Client: My target is a DUF4426 domain-containing protein from Vibrio: MTLRIFTLLACLISPFSIAAQFQNIKDLEVHYSAFNAQFLTAEVARSYDIKRSGYNGVISISVLDRYQAGKPAIEAKVTGSAKNLLGSQRKLDFKPIKEGNAIYYIAQFPITNEELLRFTINIDGQLKGKGPINFQQTFYTQE

The starting nanobody is: EVQLVESGGGVVQPGGSLRLSCVASRITVSGLPMAWYRQTPGNQRDWLATIFTPFLKFYADSVKGRFTVSRDNAKNTVYLQMNSLRPEDTALYYCRDNKYDYWGQGTLVTVSS

How does it sit?

Consultant: Mainly through CDR2. Numbering each chain sequentially, binder Phe52, Phe55, Leu56 and Phe58 cover a largely hydrophobic target surface including Phe35, Leu40, Val44, Leu64 and Tyr104. The structures are computed, and every effect on binding comes from calculation rather than experiment.

Client: Binder Pro33, in CDR1, rests against target Phe39. What does Pro33Trp do?

Consultant: It is predicted to be strongly deleterious. No reliable pose emerges, perhaps because the indole is too bulky or the loop needs proline's rigidity.

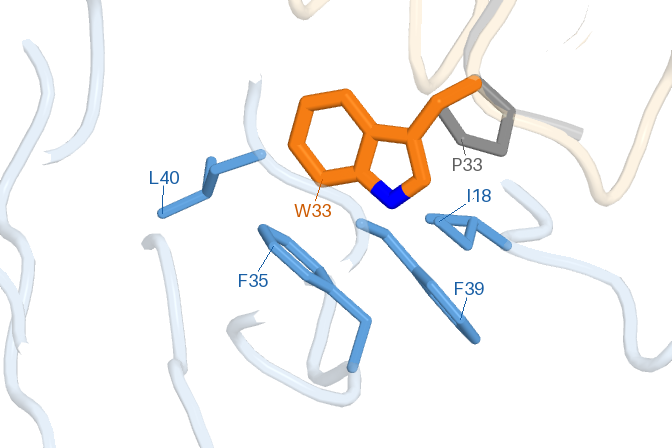
Pro33Trp on the earlier pose, with the old side chain gray, the new one orange, and target residues including Phe35 and Phe39 blue. These views use one predicted model apiece and draw its polar contacts as dashes; the text counts only contacts that most of the models share.

Client: What about Thr28Ala in CDR1 with Tyr100Leu in CDR3? Neither original residue touches the target consistently.

Consultant: That design is less likely to bind, by the model. Neither replacement makes a lasting contact, so the contacts don't explain it.

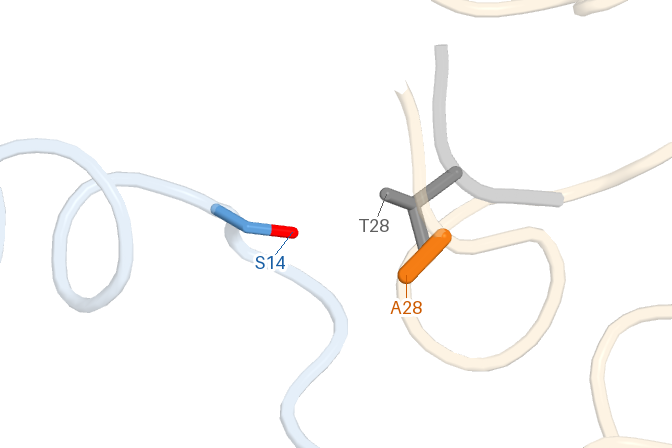
Thr28Ala, with target Ser14.

Client: Binder Phe52 meets target Ile18, Phe35, Phe39 and Leu40, while Leu56 meets target Phe35, Ser60 and Tyr104. How about Phe52Ala with Leu56Phe?

Consultant: Binding is predicted to be far less likely, and the placement becomes uncertain. Alanine may leave a cavity, or phenylalanine may crowd the target's strands.

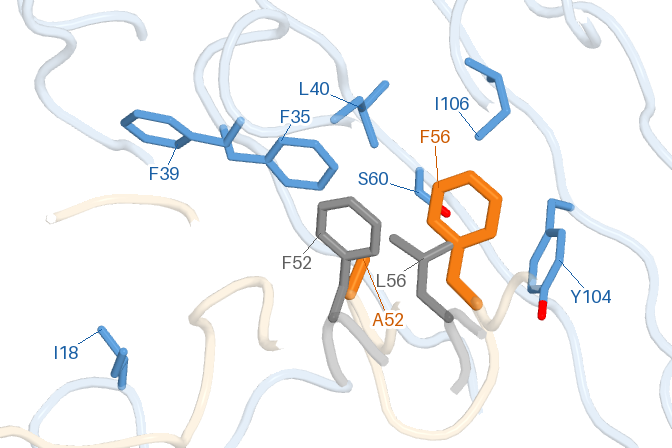
Phe52Ala and Leu56Phe, with target Phe35, Phe39 and Tyr104.

Client: And Ser30Tyr with Phe58Tyr? Ser30, in CDR1, grazes target Ile18, and Phe58 lies against target Val44, Tyr48, Glu99 and Tyr104.

Consultant: The pair is predicted to be highly deleterious, leaving no dependable pose. Burying a hydroxyl at 58 could be costly, but so could bulk at 30.

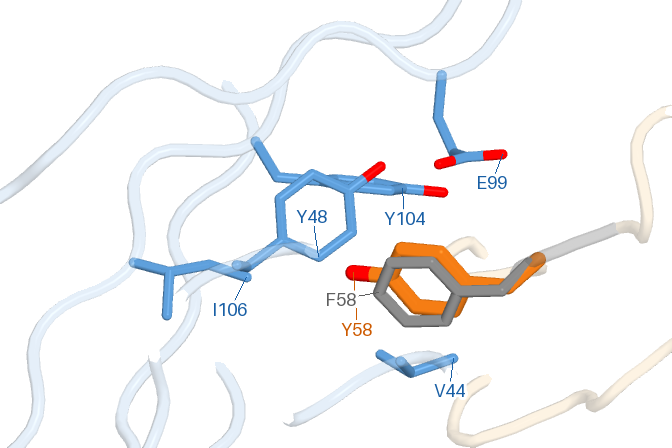
Phe58Tyr on the earlier pose, with target Val44, Tyr48 and Tyr104.

Client: In CDR1, Gly31 skims target Phe16, Ser17 and Ile18, and Pro33 meets target Phe39. What of Gly31Trp with Pro33Val?

Consultant: By the model, this design is much less likely to bind. Its position is unresolved; replacing both glycine and proline may reshape the loop.

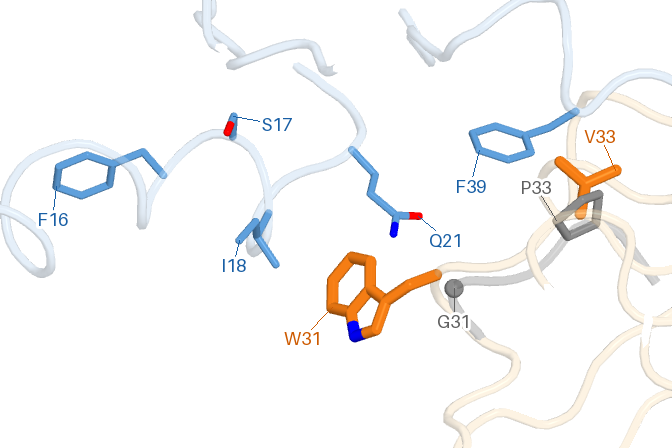
Gly31Trp and Pro33Val, with target Phe16, Ile18 and Phe39.

Client: Binder Pro33 and CDR3's Lys99 both touch target Phe39. How do Pro33Leu and Lys99Arg fare together?

Consultant: They are predicted to be strongly deleterious, with no trustworthy pose. Arginine keeps the charge, so shape at either site may be the issue.

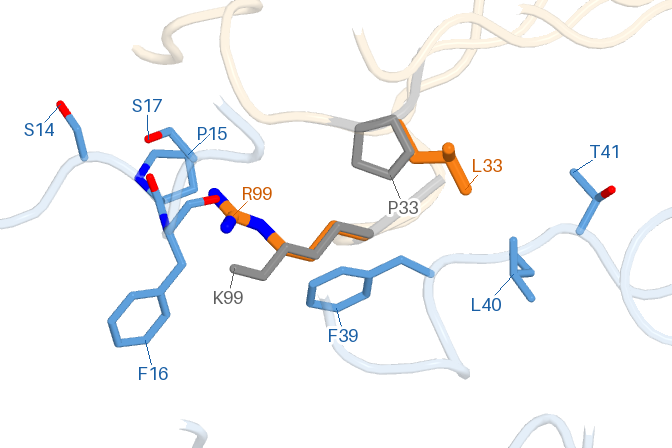
Pro33Leu and Lys99Arg on the earlier pose, with target Phe39, Leu40 and Thr41.

Client: What about Phe52Gly with Tyr100Phe? Phe52 sits in the cluster around target Phe35, while Tyr100 has no regular partner.

Consultant: Modelled binding becomes far less likely, and no clear pose remains. Glycine probably empties a hydrophobic site and loosens CDR2, though the other swap could contribute.

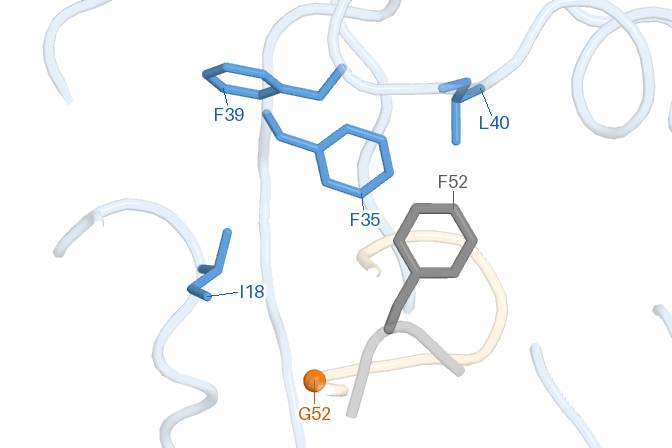
Phe52Gly, with target Ile18, Phe35, Phe39 and Leu40.

Client: And Phe58Gln with Lys99Asn, replacing the ring beside target Tyr48 and the lysine on target Phe39?

Consultant: That is predicted to be deleterious. The nanobody sits differently: Gln58 touches target Leu40, Thr41 and Val44, and hydrogen-bonds to Thr41 and the backbones of Phe39 and Thr41. Binder Asn99 only brushes target Phe39. The new bonds apparently fail to repay the lost packing.

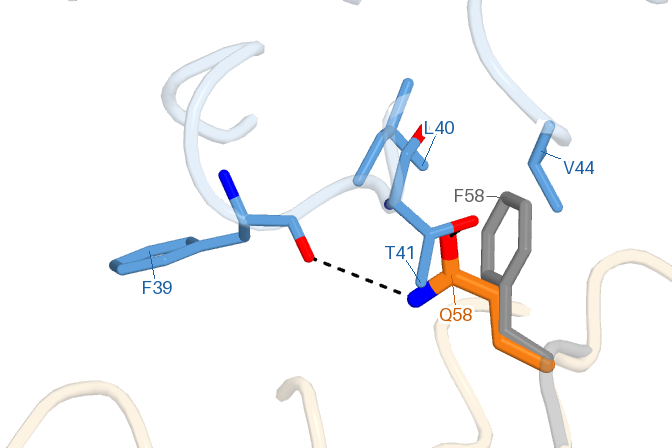
Phe58Gln, with the old binder laid onto the new pose, beside target Phe39, Thr41 and Val44.

Client: Binder Leu56 and Phe58 share target Tyr104. What happens with Leu56Tyr and Phe58Ile?

Consultant: The design is much less likely to bind, by the model, and cannot be placed reliably. Both sites may select for shape as well as hydrophobicity.

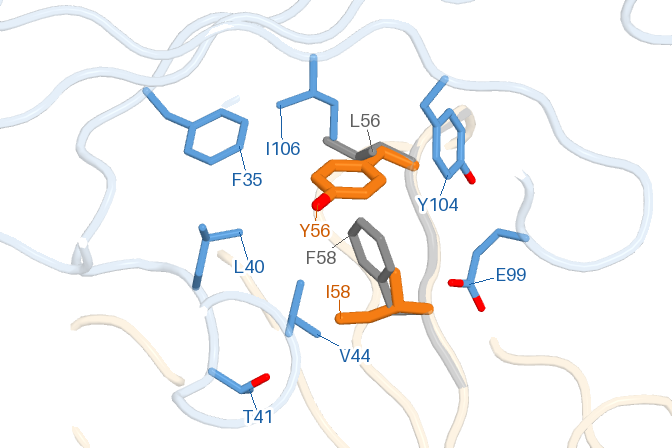
Leu56Tyr and Phe58Ile on the earlier pose, with target Phe35, Val44 and Tyr104.

Client: What about Tyr100Gly alone, where the tyrosine has no persistent target contact?

Consultant: It is predicted to be deleterious, and the pose becomes doubtful. Contacts offer no explanation, although tyrosine might support CDR3's shape.

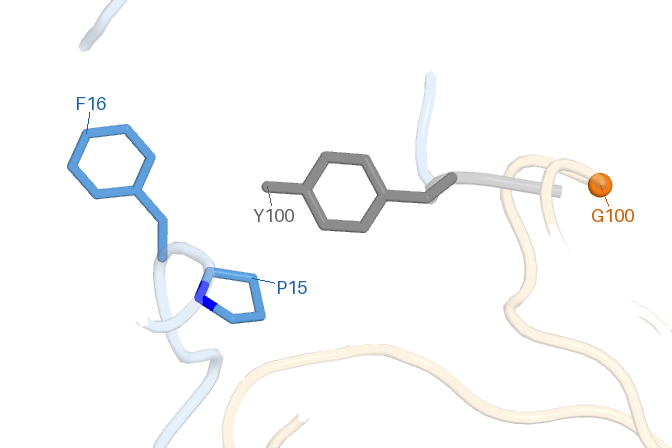
Tyr100Gly on the earlier pose, with target Pro15 and Phe16.

Client: Binder Phe52 and Leu56 both lean on target Phe35. How about Phe52Trp with Leu56Asn?

Consultant: The predicted effect is severely deleterious, with no settled pose. Tryptophan may be oversized, and asparagine may be too polar for this patch.

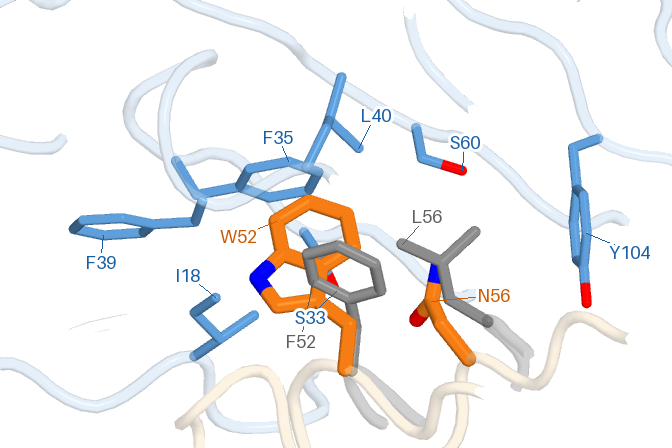
Phe52Trp and Leu56Asn on the earlier pose, with target Phe35, Leu40 and Tyr104.

Client: And Phe52Ile with Asn98Leu? Phe52 occupies that same cluster, and Asn98, in CDR3, just reaches target Phe39 and Thr41.

Consultant: This design is far more likely to bind, by the model, and becomes the best design so far, so both swaps carry forward. Ile52 keeps only target Phe35, while Leu98 settles against target Thr41. A compact hydrophobe at 52 may fit more easily, and leucine may cover threonine's methyl group, but neither swap can be credited alone.

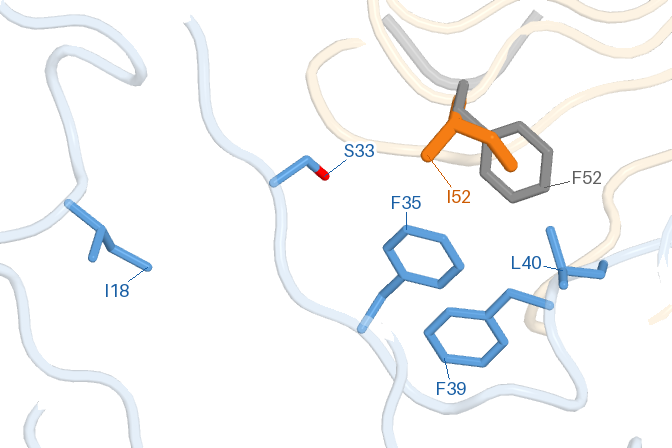
Phe52Ile, with target Phe35, Phe39 and Leu40.

Client: On that background, what does Phe58Asp do to the site against target Val44, Tyr48, Glu99 and Tyr104?

Consultant: It is predicted to be strongly deleterious. No convincing pose forms, plausibly because aspartate removes aromatic packing and brings negative charge near target Glu99.

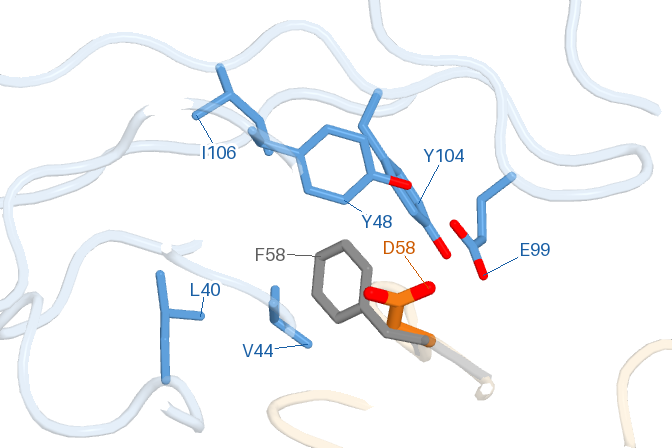
Phe58Asp on the earlier pose, with target Tyr48, Glu99 and Tyr104.

Client: Thr50, in CDR2, lightly touches target Thr41 and Val44. What about Thr50Leu?

Consultant: It is predicted to be strongly beneficial and joins the best design so far. Leu50 lies against target Leu40 and Thr41, suggesting that the longer, nonpolar side chain fills space threonine leaves open.

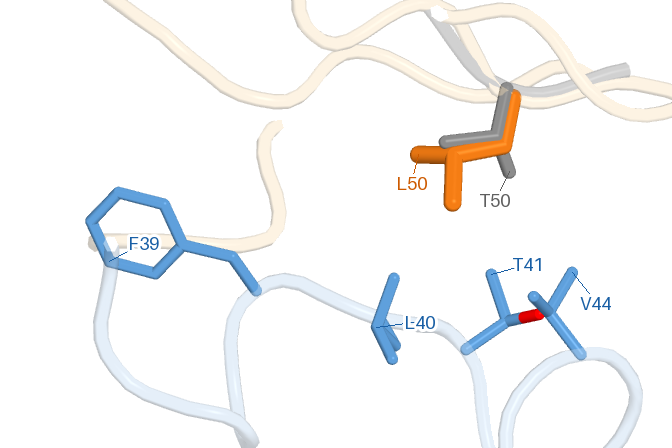
Thr50Leu, with target Leu40, Thr41 and Val44.

Client: How about Ala35Thr with Leu56Trp? Binder Ala35, in CDR1, grazes target Thr41, and Leu56 meets target Phe35, Ser60 and Tyr104.

Consultant: By the model, binding is far less likely than for the best design so far. Thr35 still only grazes its partner. Trp56 adds target Ser33, Val58 and Ile106, but binder Phe55 loses its backbone hydrogen bond to target Ser62. The larger ring may wedge CDR2 out of position despite touching more residues.

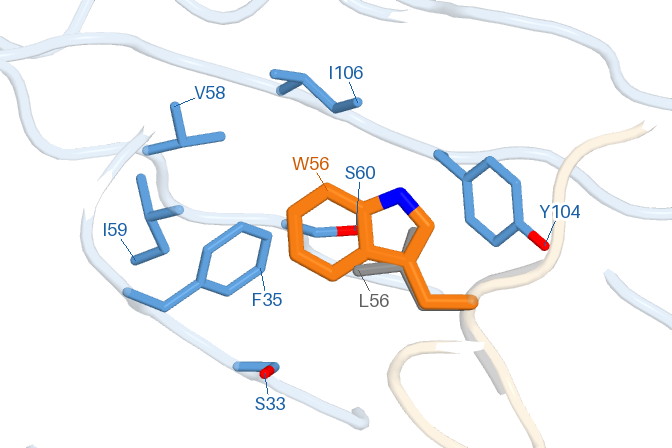
Leu56Trp, with target Ser33, Phe35, Val58 and Ile106.

Client: Tyr59, in CDR2, makes a backbone hydrogen bond to target Glu99. What does Tyr59Asn do?

Consultant: It is predicted to be neutral and is not kept. Asn59 makes the same bond, which presumably depends little on the side chain.

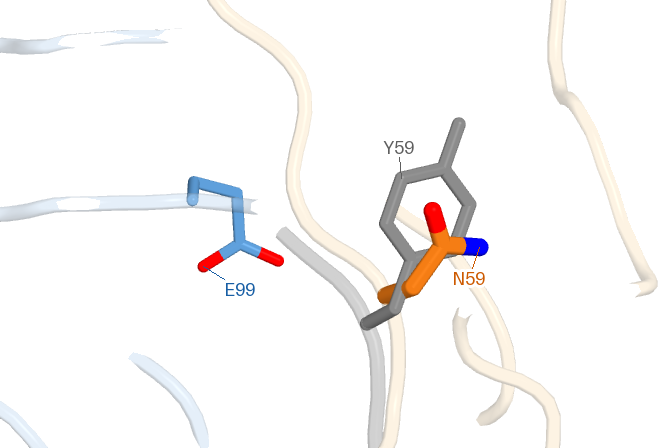
Tyr59Asn, with target Glu99.

Client: And Lys99Asn alone, where the binder's lysine lies on target Phe39?

Consultant: That is predicted to be highly deleterious, leaving the pose uncertain. Lysine's long hydrocarbon stem probably covers the ring in a way short, polar asparagine cannot.

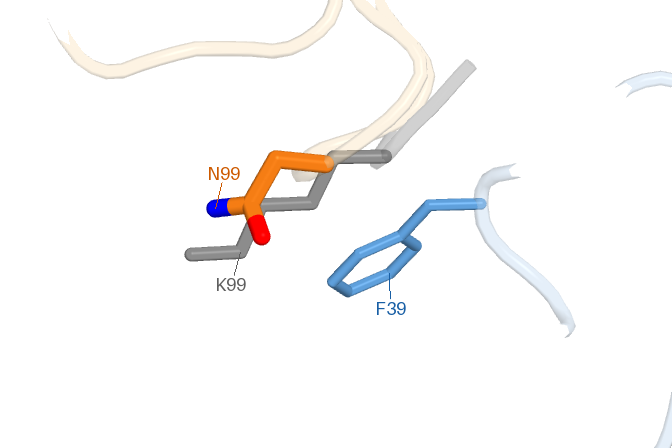
Lys99Asn, with target Phe39.

Client: Which design comes out best overall?

Consultant: The one carrying Thr50Leu, Phe52Ile and Asn98Leu. It has a confidently modelled interface and is predicted to be far more likely to bind than the start. Its sequence is: EVQLVESGGGVVQPGGSLRLSCVASRITVSGLPMAWYRQTPGNQRDWLALIITPFLKFYADSVKGRFTVSRDNAKNTVYLQMNSLRPEDTALYYCRDLKYDYWGQGTLVTVSS

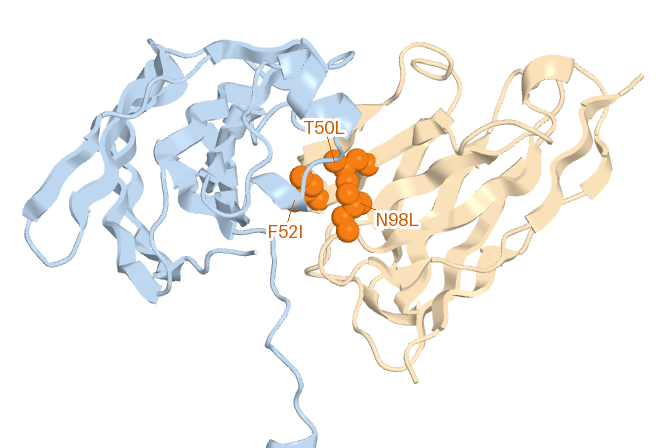
The final complex, with the target pale blue, the binder pale orange and the changed side chains as orange spheres.

Client: So what does this target want from a binder?

Consultant: The predictions favor medium-sized aliphatic side chains facing target Phe35, Leu40 and Thr41: binder Leu50, plus Ile52 and Leu98, which are supported only as a pair. They also favor keeping binder Leu56 on the target's strands, aromatic Phe58 against target Val44, Tyr48 and Tyr104, and binder Pro33 and Lys99 on target Phe39.

Around that core, binder Phe55 covers target His31 and Leu64, and the backbone hydrogen bonds of binder Phe55, Lys57 and Tyr59 reach target Ser62, Tyr104 and Glu99 respectively. From the framework, Trp47 lies on target Thr41, Glu43 and Val44, and Lys64 forms a salt bridge with target Glu99.

The predictions argue against tryptophan at binder position 33, negative charge at 58, asparagine at 99 and glycine at 100. Tiny or very large residues at 52 and aromatics at 56 also look unfavorable, though that evidence comes only from paired swaps.